# Fitting a nanobody to a helix, strand and loops of ACP phosphodiesterase

The site on this ACP phosphodiesterase from Actinomycetes poses a mixed chemical problem. Nonpolar surfaces on a helix and a strand lie close to an acidic side chain and exposed backbone groups. A binder has to cover the greasy parts while replacing the hydrogen bonds that the polar parts would otherwise make with water.

Target sequence: MTYKVAYIIGSLSSTSVNRKLVGAMIADAPQDLEFVEANFSQFPLYSPDLEADYPQVATEFKTILEEADAVLIASPEYDRSIPGGLKNAIDWMGRPWGSNPIGGKPLYVVGASVGSVGAALGQAAVRQTLSFFNPLNMTQPEMFLQANADSFGEDGRFVDAGTQAFVKSAVEAFAEFIRRHA

Starting nanobody: QVQLQESGGGLVQAGGSLRLSCAASGRTFSIRVVGWFRQAPGKEREFVAAIILGFDFPYDADSVKGRFAISRDNAKNTVYLQMNSLKPEDTAVYYCAAQLGIISLTSAESYDYWGQGTQVTVSS

The two are predicted to dock like this:
């Protein structure tokens, strides 16, 4: 009774706080969750012209999502919205016509940024974009964390014990949401 | 800006209870965390409890776990600290504080706004 969680890091930055956030979530996650990254860093910009020679990287990404029981997205906020690379991955995710690797699956959108609003508008844009695919969005707890590299310790957890306790409780809530809808 | 006002402090016998209130006014929609700190004479300010608003996730310091409970009343823009089984060691000025982001629940340096404090004195 192990559930696969595919996770997507919306930032391609080598210093992504959102990658660190997912690391902190995994560190205290229930043992019945297995995590696998769905990575979009090598995607070409979507064009219908490319569908006849469909990119292997997009196939691999969609296979990871299709085989997963749930999806976790940790997203930054670029220009008060969804990062362009993540949006491009979503464009590929919906093609060819009828493709839907996340329909009916639990979805949890989280985020962190150096700003006090914790990438809230970026996360809202991700949720709105993905509503087309009809996932089961876990709306609470909202996770709008203000963080930088110094927020995380050598074990990958948040240095602040209270913040890490919140992150753990959120992952536990997601695990329960997955179990209820499995 | 944000203004915080504590109330409910006072003198109580050991083993007794008090409920502190923190009323927020001003731009309260921006507040993400409300915390309680205390400072006894000659000591540094110590974290007591915090609540992340929205999901209402509470977190208590080990020294008060099981005895104190933080909660809130959305309708009144008020956060409470219920203090039970009080000990003389709990004697301090108690401060309410607020963060606009979720940075660190336990670090006083992460809190942007502070109340004036309310005295709690626990007699033996």
């Amino acid at each position: 009774m192990t559930y696969k969680v595919a996770y997507i890091i919306g930032s391609l930055s080598s210093t992504s706080v959102n990658r660190k956030l997912v690391g902190a979530m995994i560190a205290d996650a229930p043992q019945d969750l297995e995590f696998v990254e769905a990575n979009f860093s090598q995607f070409p910009l979507y064009s219908p012209d490319l569908e006849a020679d469909y990119p292997q990287v997009a196939t691999e990404f969609k296979t990871i999502l299709e085989e997963a029981d749930a999806v976790l997205i940790a997203s930054p906020e670029y220009d008060r919205s969804i990062p362009g690379g993540l949006k491009n991955a979503i464009d590929w995710m919906g093609r060819p016509w009828g493709s839907n690797p996340i329909g009916g699956k639990p979805l949890y959108v989280v985020g962190a940024s150096v700003g006090s609003v914790g990438a809230a508008l970026g996360q809202a844009a991700v949720r709105q974009t993905l509503s087309f695919f009809n996932p089961l969005n876990m709306t609470q707890p909202e996770m709008f964390l203000q963080a930088n590299a110094d927020s995380f310790g050598e074990d990958g957890r948040f240095v602040d014990a209270g913040t890490q306790a919140f992150v753990k409780s959120a992952v536990e809530a997601f695990a329960e949401f997955i179990r209820r809808h499995a | 800006q944000v203004q915080l006002q504590e109330s409910g402090g006072g003198l109580v016998q050991a083993g007794g209870s008090l409920r502190l209130s923190c009323a927020a006014s001003g731009r309260t929609f921006s507040i993400r965390v409300v915390g309680w700190f205390r400072q006894a004479p000659g000591k540094e300010r110590e974290f007591v409890a915090a609540i992340i608003l929205g999901f209402d996730f509470p977190y208590d310091a080990d020294s008060v776990k099981g005895r104190f409970a933080i909660s809130r009343d959305n309708a009144k823009n008020t956060v409470y600290l219920q203090m039970n089984s009080l000990k003389p060691e709990d004697t301090a000025v108690y401060y309410c504080a607020a963060q606009l982001g979720i940075i660190s629940l336990t670090s006083a340096e992460s809190y942007d706004y502070w109340g004036q404090g309310t005295q709690v004195t626990v007699s033996s």

Numbering runs sequentially along each chain, with no antibody scheme. All structures and binding effects here are computed, and none is measured.

At the start, the nanobody's CDR2 loop lays Ile52, Phe57 and Tyr59 against the target helix, which includes Gly162, Ala165, Phe166 and Ser169, while its Phe55 rests on the target's Pro141. CDR3 residues 102 to 106 reach the target's strand at Leu145 and Gln146, its loop at Asp160, and the start of the helix. Swaps always refer to the nanobody. Each candidate is built from and compared with the current lead, initially this starting design.

## CDR2 and its neighbours in CDR3

F55W+F57Q+T106K is far less likely to bind, by the model. No reliable pose emerges, so only the old contacts can guide us. Glutamine replaces a ring that covers the helix, lysine replaces a threonine hydrogen-bonded to the target's Asp160, and tryptophan adds bulk by Pro141. A positive charge near an acid may look attractive, but it does not rescue this combination.

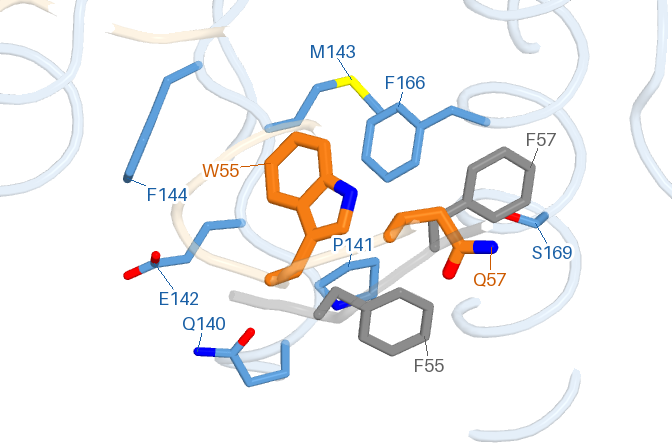
F55W and F57Q near the target's Pro141, Phe166 and Ser169, with old side chains gray, new ones orange and target residues blue. Only one of the repeated predictions is pictured each time, with dashes for its possible hydrogen bonds; the text follows the consensus of the predictions, so the two can differ.

I52L+I102L is expected to hurt badly. Leu52 still meets the target's Phe166, and Leu102 keeps both the Leu145 contact and the backbone pairing with Gln146, so the contacts do not explain the drop. Both swaps move a branch away from the backbone, which may alter the fit.

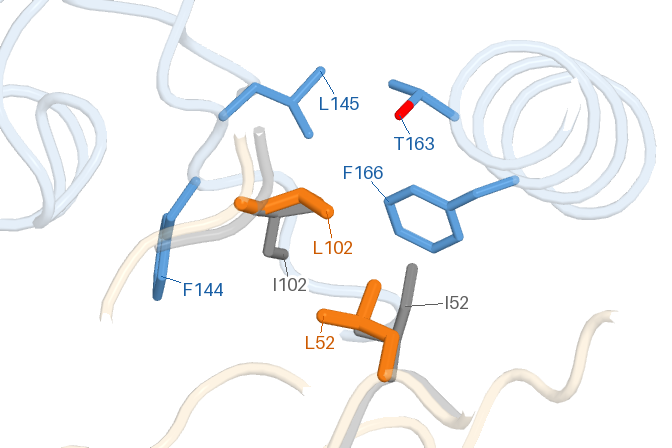
I102L and I52L beside the target's Leu145 and Phe166.

With I52V+F55I+Y59L, binding becomes much less likely, by the model, and the nanobody finds no dependable placement. The original side chains touch the target's Phe166, Pro141, and Gly162 with Ala165, respectively. Shrinking them all at once may leave too little surface against the target.

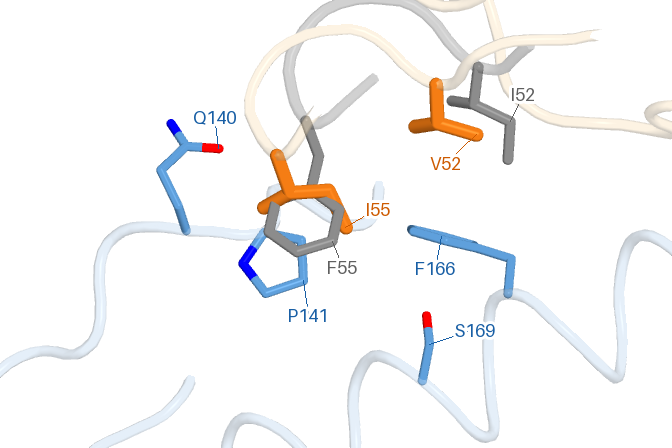
F55I and I52V near the target's Pro141 and Phe166.

F55L+I102N is predicted to hurt a great deal. Leu55 retains the target's Pro141 and reaches Phe166, but Asn102, though still against Leu145, loses the backbone pairing with Gln146. The nanobody's Phe57 also slips off Ser169. A polar amide beside a leucine may be a poor match.

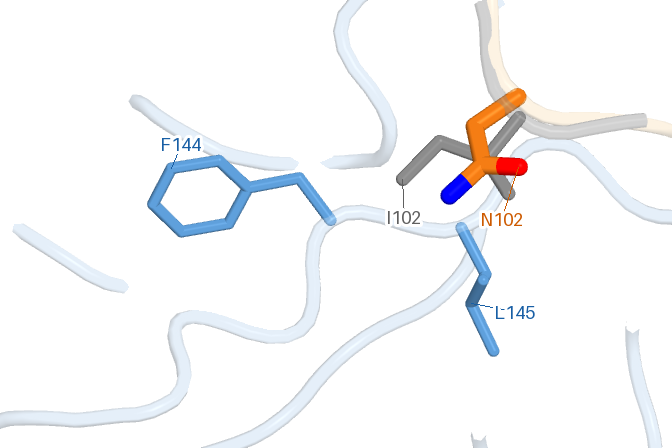
I102N beside the target's Phe144 and Leu145.

The model makes F57L+I102N far less likely to bind and cannot place it with confidence. Asparagine again replaces the hydrocarbon beside the target's Leu145. Leucine at 57 stays nonpolar but lacks the flat face that phenylalanine spreads across Ala165, Phe166 and Ser169.

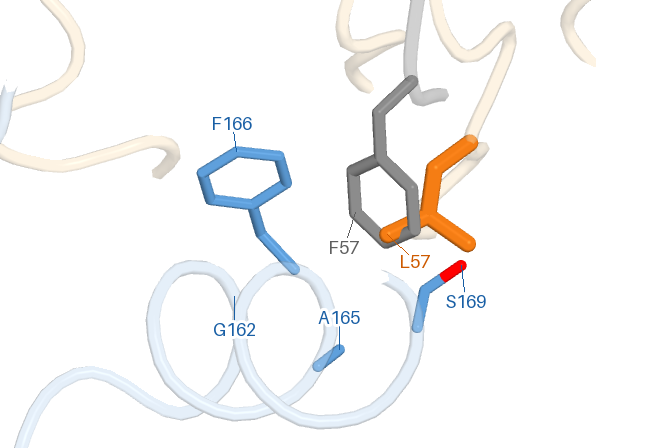
F57L near the target's Gly162, Ala165, Phe166 and Ser169.

F55I+I102V is expected to help, and it becomes the current lead. Ile55 touches the target's Glu142 and Phe166 as well as Pro141. Val102 preserves the Leu145 contact and the Gln146 backbone pairing with a smaller side chain that still branches next to the backbone. Either swap could supply the gain. F55I also appears in an earlier, poorly rated candidate, so its companions matter.

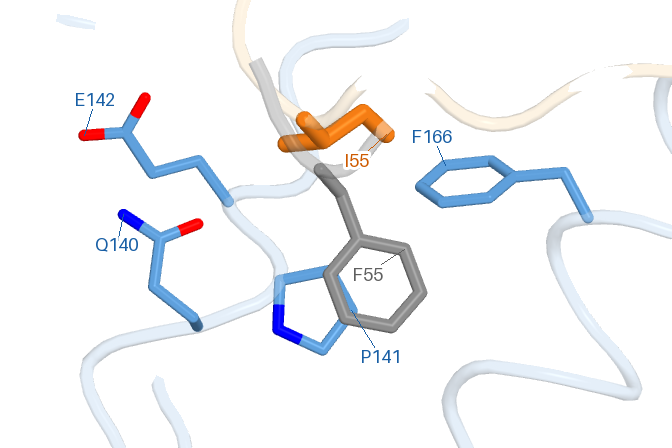
F55I among the target's Gln140, Pro141, Glu142 and Phe166.

## The two ends of the helix contact

I55L+L105W is expected to do severe harm, and its pose is unresolved. In the current lead, Leu105 lies against the target's Gly162 while its backbone hydrogen-bonds to Asp160. Glycine allows a close approach, and a bulky indole might force the chains apart, although the swap at 55 could contribute.

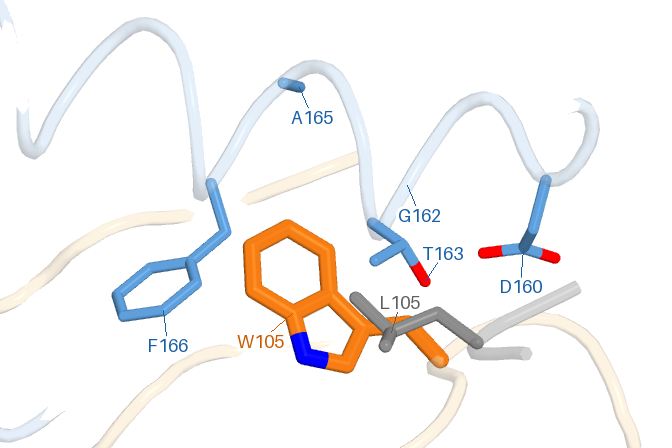
L105W near the target's Asp160, Gly162 and Thr163.

I55L+G101D is less likely to bind, by the model. Leu55 gives up the target's Glu142. Where glycine only grazes Ser116 and Gln146, Asp101 settles against them and hydrogen-bonds to the backbone of Val117. The cost of stripping water from a charged group may offset that new bond.

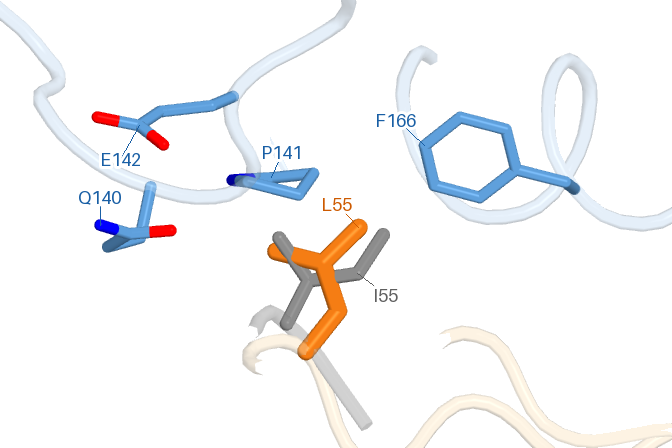
I55L beside the target's Pro141, Glu142 and Phe166.

For I52Y+L105I, the expected harm is large, and no credible complex forms. Tyrosine brings a ring to the spot where Ile52 meets the target's Phe166, and isoleucine shifts the branching beside Gly162 and the backbone bond to Asp160. Either could disturb a close fit.

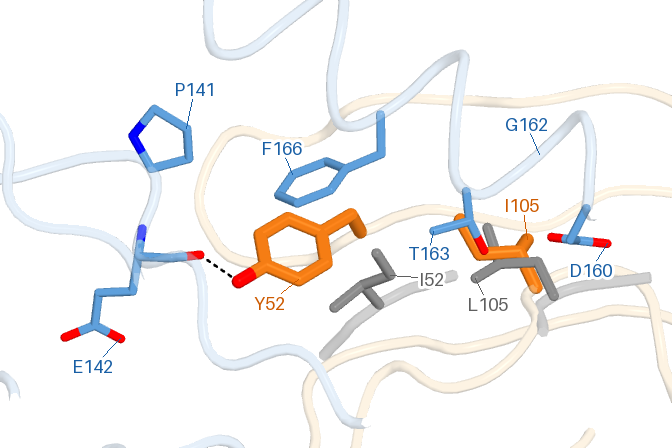
L105I and I52Y near the target's Asp160, Gly162 and Phe166.

## CDR3 along the strand

L100H+V102T+S104Y leaves the nanobody much less likely to bind, by the model. His100, like leucine, only brushes the target's Ser116. Thr102 hydrogen-bonds to the Gln146 backbone and to Thr163, but loses the nonpolar contact with Leu145. Tyr104 trades serine's bond to Asp160 for one to the Asp150 backbone and leans on Val159 and Asp160. These new bonds apparently fail to repay what is displaced.

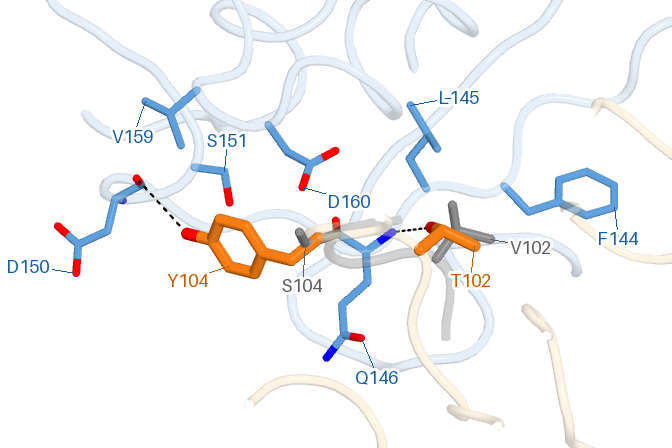
S104Y and V102T among the target's Leu145, Gln146, Asp150, Val159 and Asp160.

R32L+V102L+I103L is also predicted to hurt heavily. In CDR1, Leu32 loses arginine's faint touch on the target's Ser116 and Val117. Leu103 stays against Gln146, and Leu102 keeps valine's contacts while adding Phe166. The contacts offer no clear cause, though leucine at 102 is again part of a steep decline.

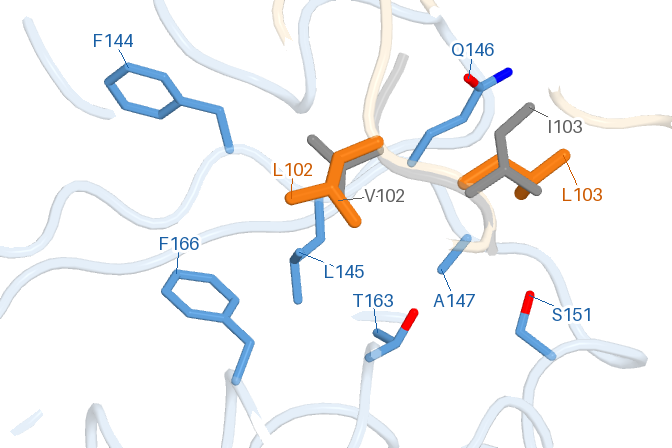
V102L and I103L near the target's Leu145, Gln146 and Phe166.

L100V+I103P is about as likely to bind as the current lead, by the model, and is not carried forward. Position 100 still skims the target's Ser116, and proline rests on Gln146 as isoleucine does. This suggests that neither position needs its original large hydrocarbon.

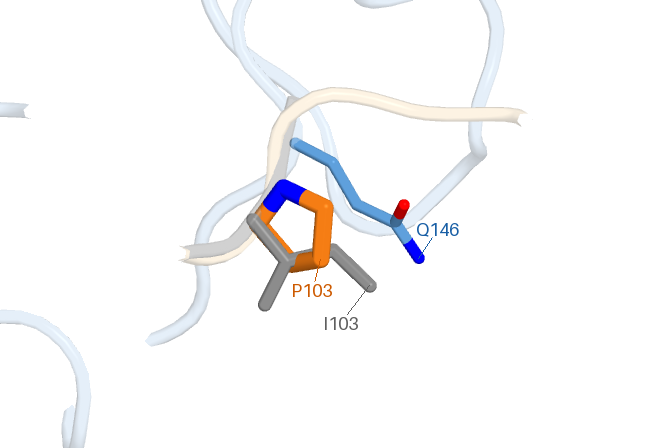
I103P beside the target's Gln146.

I55S+G101S+I103T is more likely to bind, by the model, and takes over as the current lead. Ser55 keeps only its Pro141 contact on the target. Ser101 moves in against Ser116 and Gln146 and hydrogen-bonds to the latter. Thr103 also bonds to Gln146, and its backbone bonds to Thr163. Small hydroxyl groups suit a glutamine amide, so these bonds plausibly drive the gain, though no swap is tested alone.

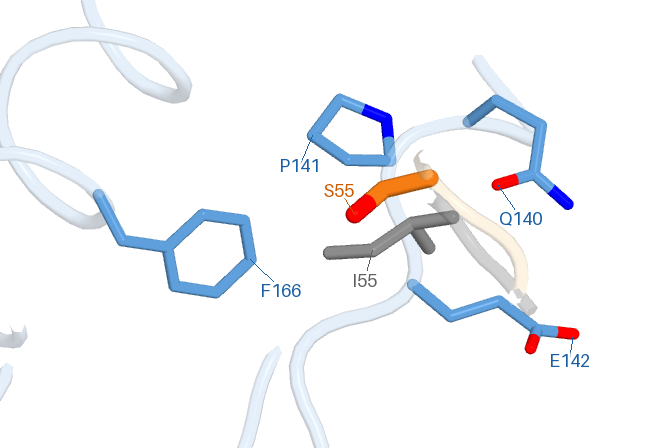
I55S near the target's Pro141, Glu142 and Phe166.

## Around Pro141 and Asp160

S55T+L100K+S104N is expected to hurt. Thr55 adds a contact with the target's Phe166, and Lys100 remains marginal at Ser116. Asn104 loses serine's hydrogen bond to Asp160, while its backbone bonds to Thr163. The nanobody's Thr103 in turn loses its Thr163 bond and shifts its Gln146 bond to that residue's backbone. The larger residue at 104 may be rearranging the loop.

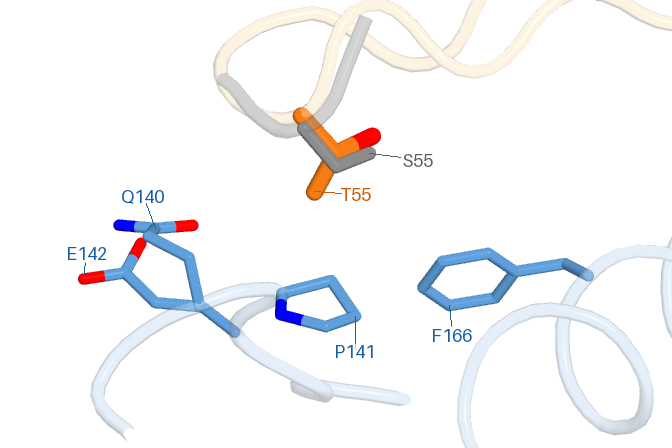
S55T beside the target's Pro141 and Phe166.

Binding is far less likely for S55Q+F57A, by the model, which yields no trustworthy arrangement. Glutamine lengthens the side chain by the target's Pro141, and alanine removes the ring covering Ala165, Phe166 and Ser169. Since position 55 accepts quite different residues, the missing ring is the stronger suspect.

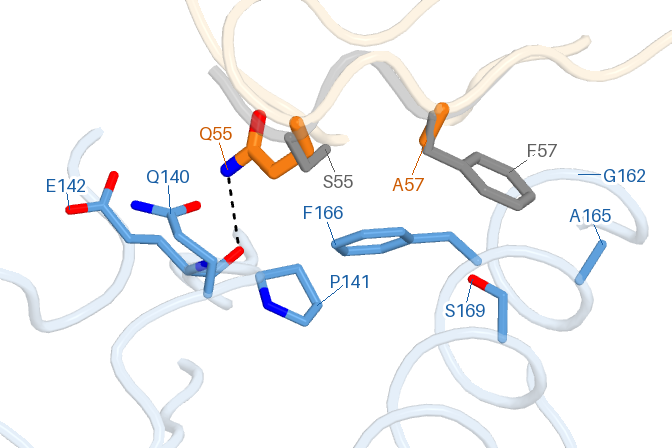
S55Q and F57A near the target's Pro141, Ala165, Phe166 and Ser169.

F57M+T106N is expected to hurt greatly, with the docking again uncertain. Methionine offers a flexible chain in place of a rigid ring on the helix. Asparagine can form hydrogen bonds, but perhaps not with the geometry that lets Thr106 hold the target's Asp160 through both backbone and side chain.

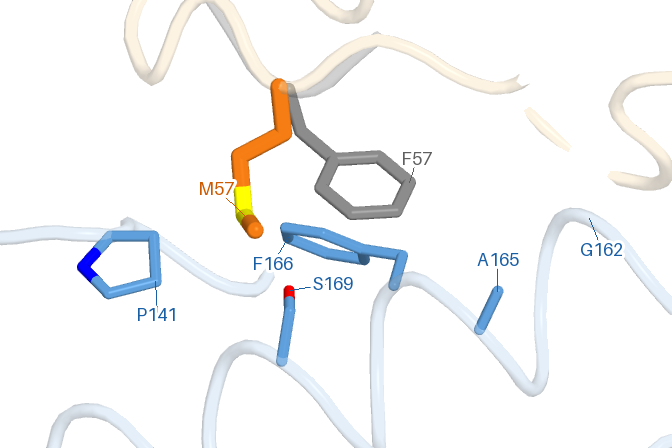
F57M, laid onto the earlier design's pose, near the target's Ala165, Phe166 and Ser169.

R32K+S104A is expected to help and becomes the current lead. Neither arginine nor lysine at 32 makes a steady target contact. Ala104 stays against the target's Asp160 without serine's hydrogen bond, and the nanobody's Ser55 leaves Pro141. The contacts do not account for the gain, but they suggest that this bond is dispensable when the side chain stays small.

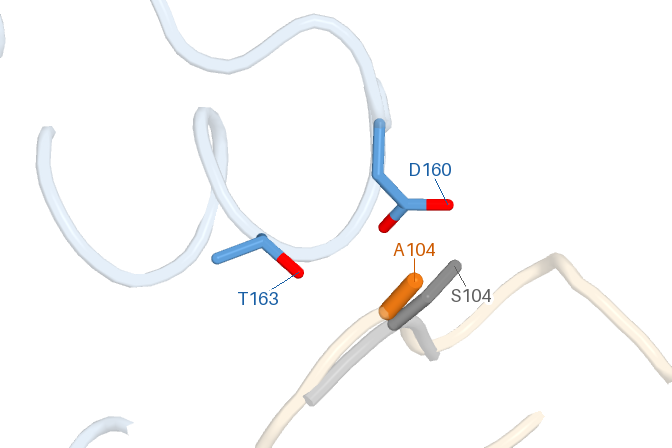
S104A beside the target's Asp160 and Thr163.

## The assembled interface

This last lead is the best design overall, carrying R32K+F55S+G101S+I102V+I103T+S104A relative to the start. By the model, it is far more likely to bind than the starting nanobody, and its interface is predicted with confidence.

Final nanobody: QVQLQESGGGLVQAGGSLRLSCAASGRTFSIKVVGWFRQAPGKEREFVAAIILGSDFPYDADSVKGRFAISRDNAKNTVYLQMNSLKPEDTAVYYCAAQLSVTALTSAESYDYWGQGTQVTVSS

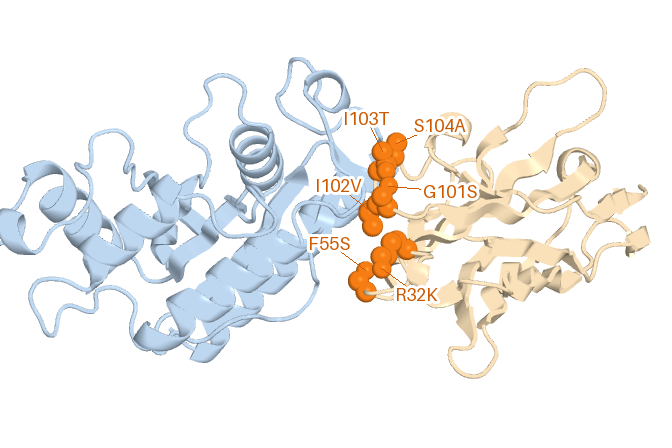
The whole final complex, with the target pale blue, the nanobody pale orange and side chains that differ from the start shown as orange spheres.

## What this target wants from a binder

Every candidate combines swaps, so these preferences are inferred from patterns. On the target helix, the predictions favor keeping the nanobody's Ile52 against Phe166, Phe57 across Ala165, Phe166 and Ser169, and Tyr59 over Ala161, Gly162 and Ala165. Every candidate that replaces Phe57 loses a reliable pose.

Along the strand, they favor valine at 102, a compact nonpolar residue that touches the target's Leu145 while pairing its backbone with Gln146. Small hydroxyl side chains at 101 and 103 supply hydrogen bonds to Gln146. At the target's Asp160, they favor a small residue at 104, followed by Leu105 and Thr106 with their hydrogen bonds intact. Positions 32, 55 and 100 carry little of the final interface.

The predictions argue against leucine or polar residues at 102, aspartate at 101, larger side chains at 104, and the replacements tried at 52, 57, 59, 105 and 106. Overall, they favor nonpolar cover on the helix and a compact, hydrogen-bonded CDR3 over simply adding contacts.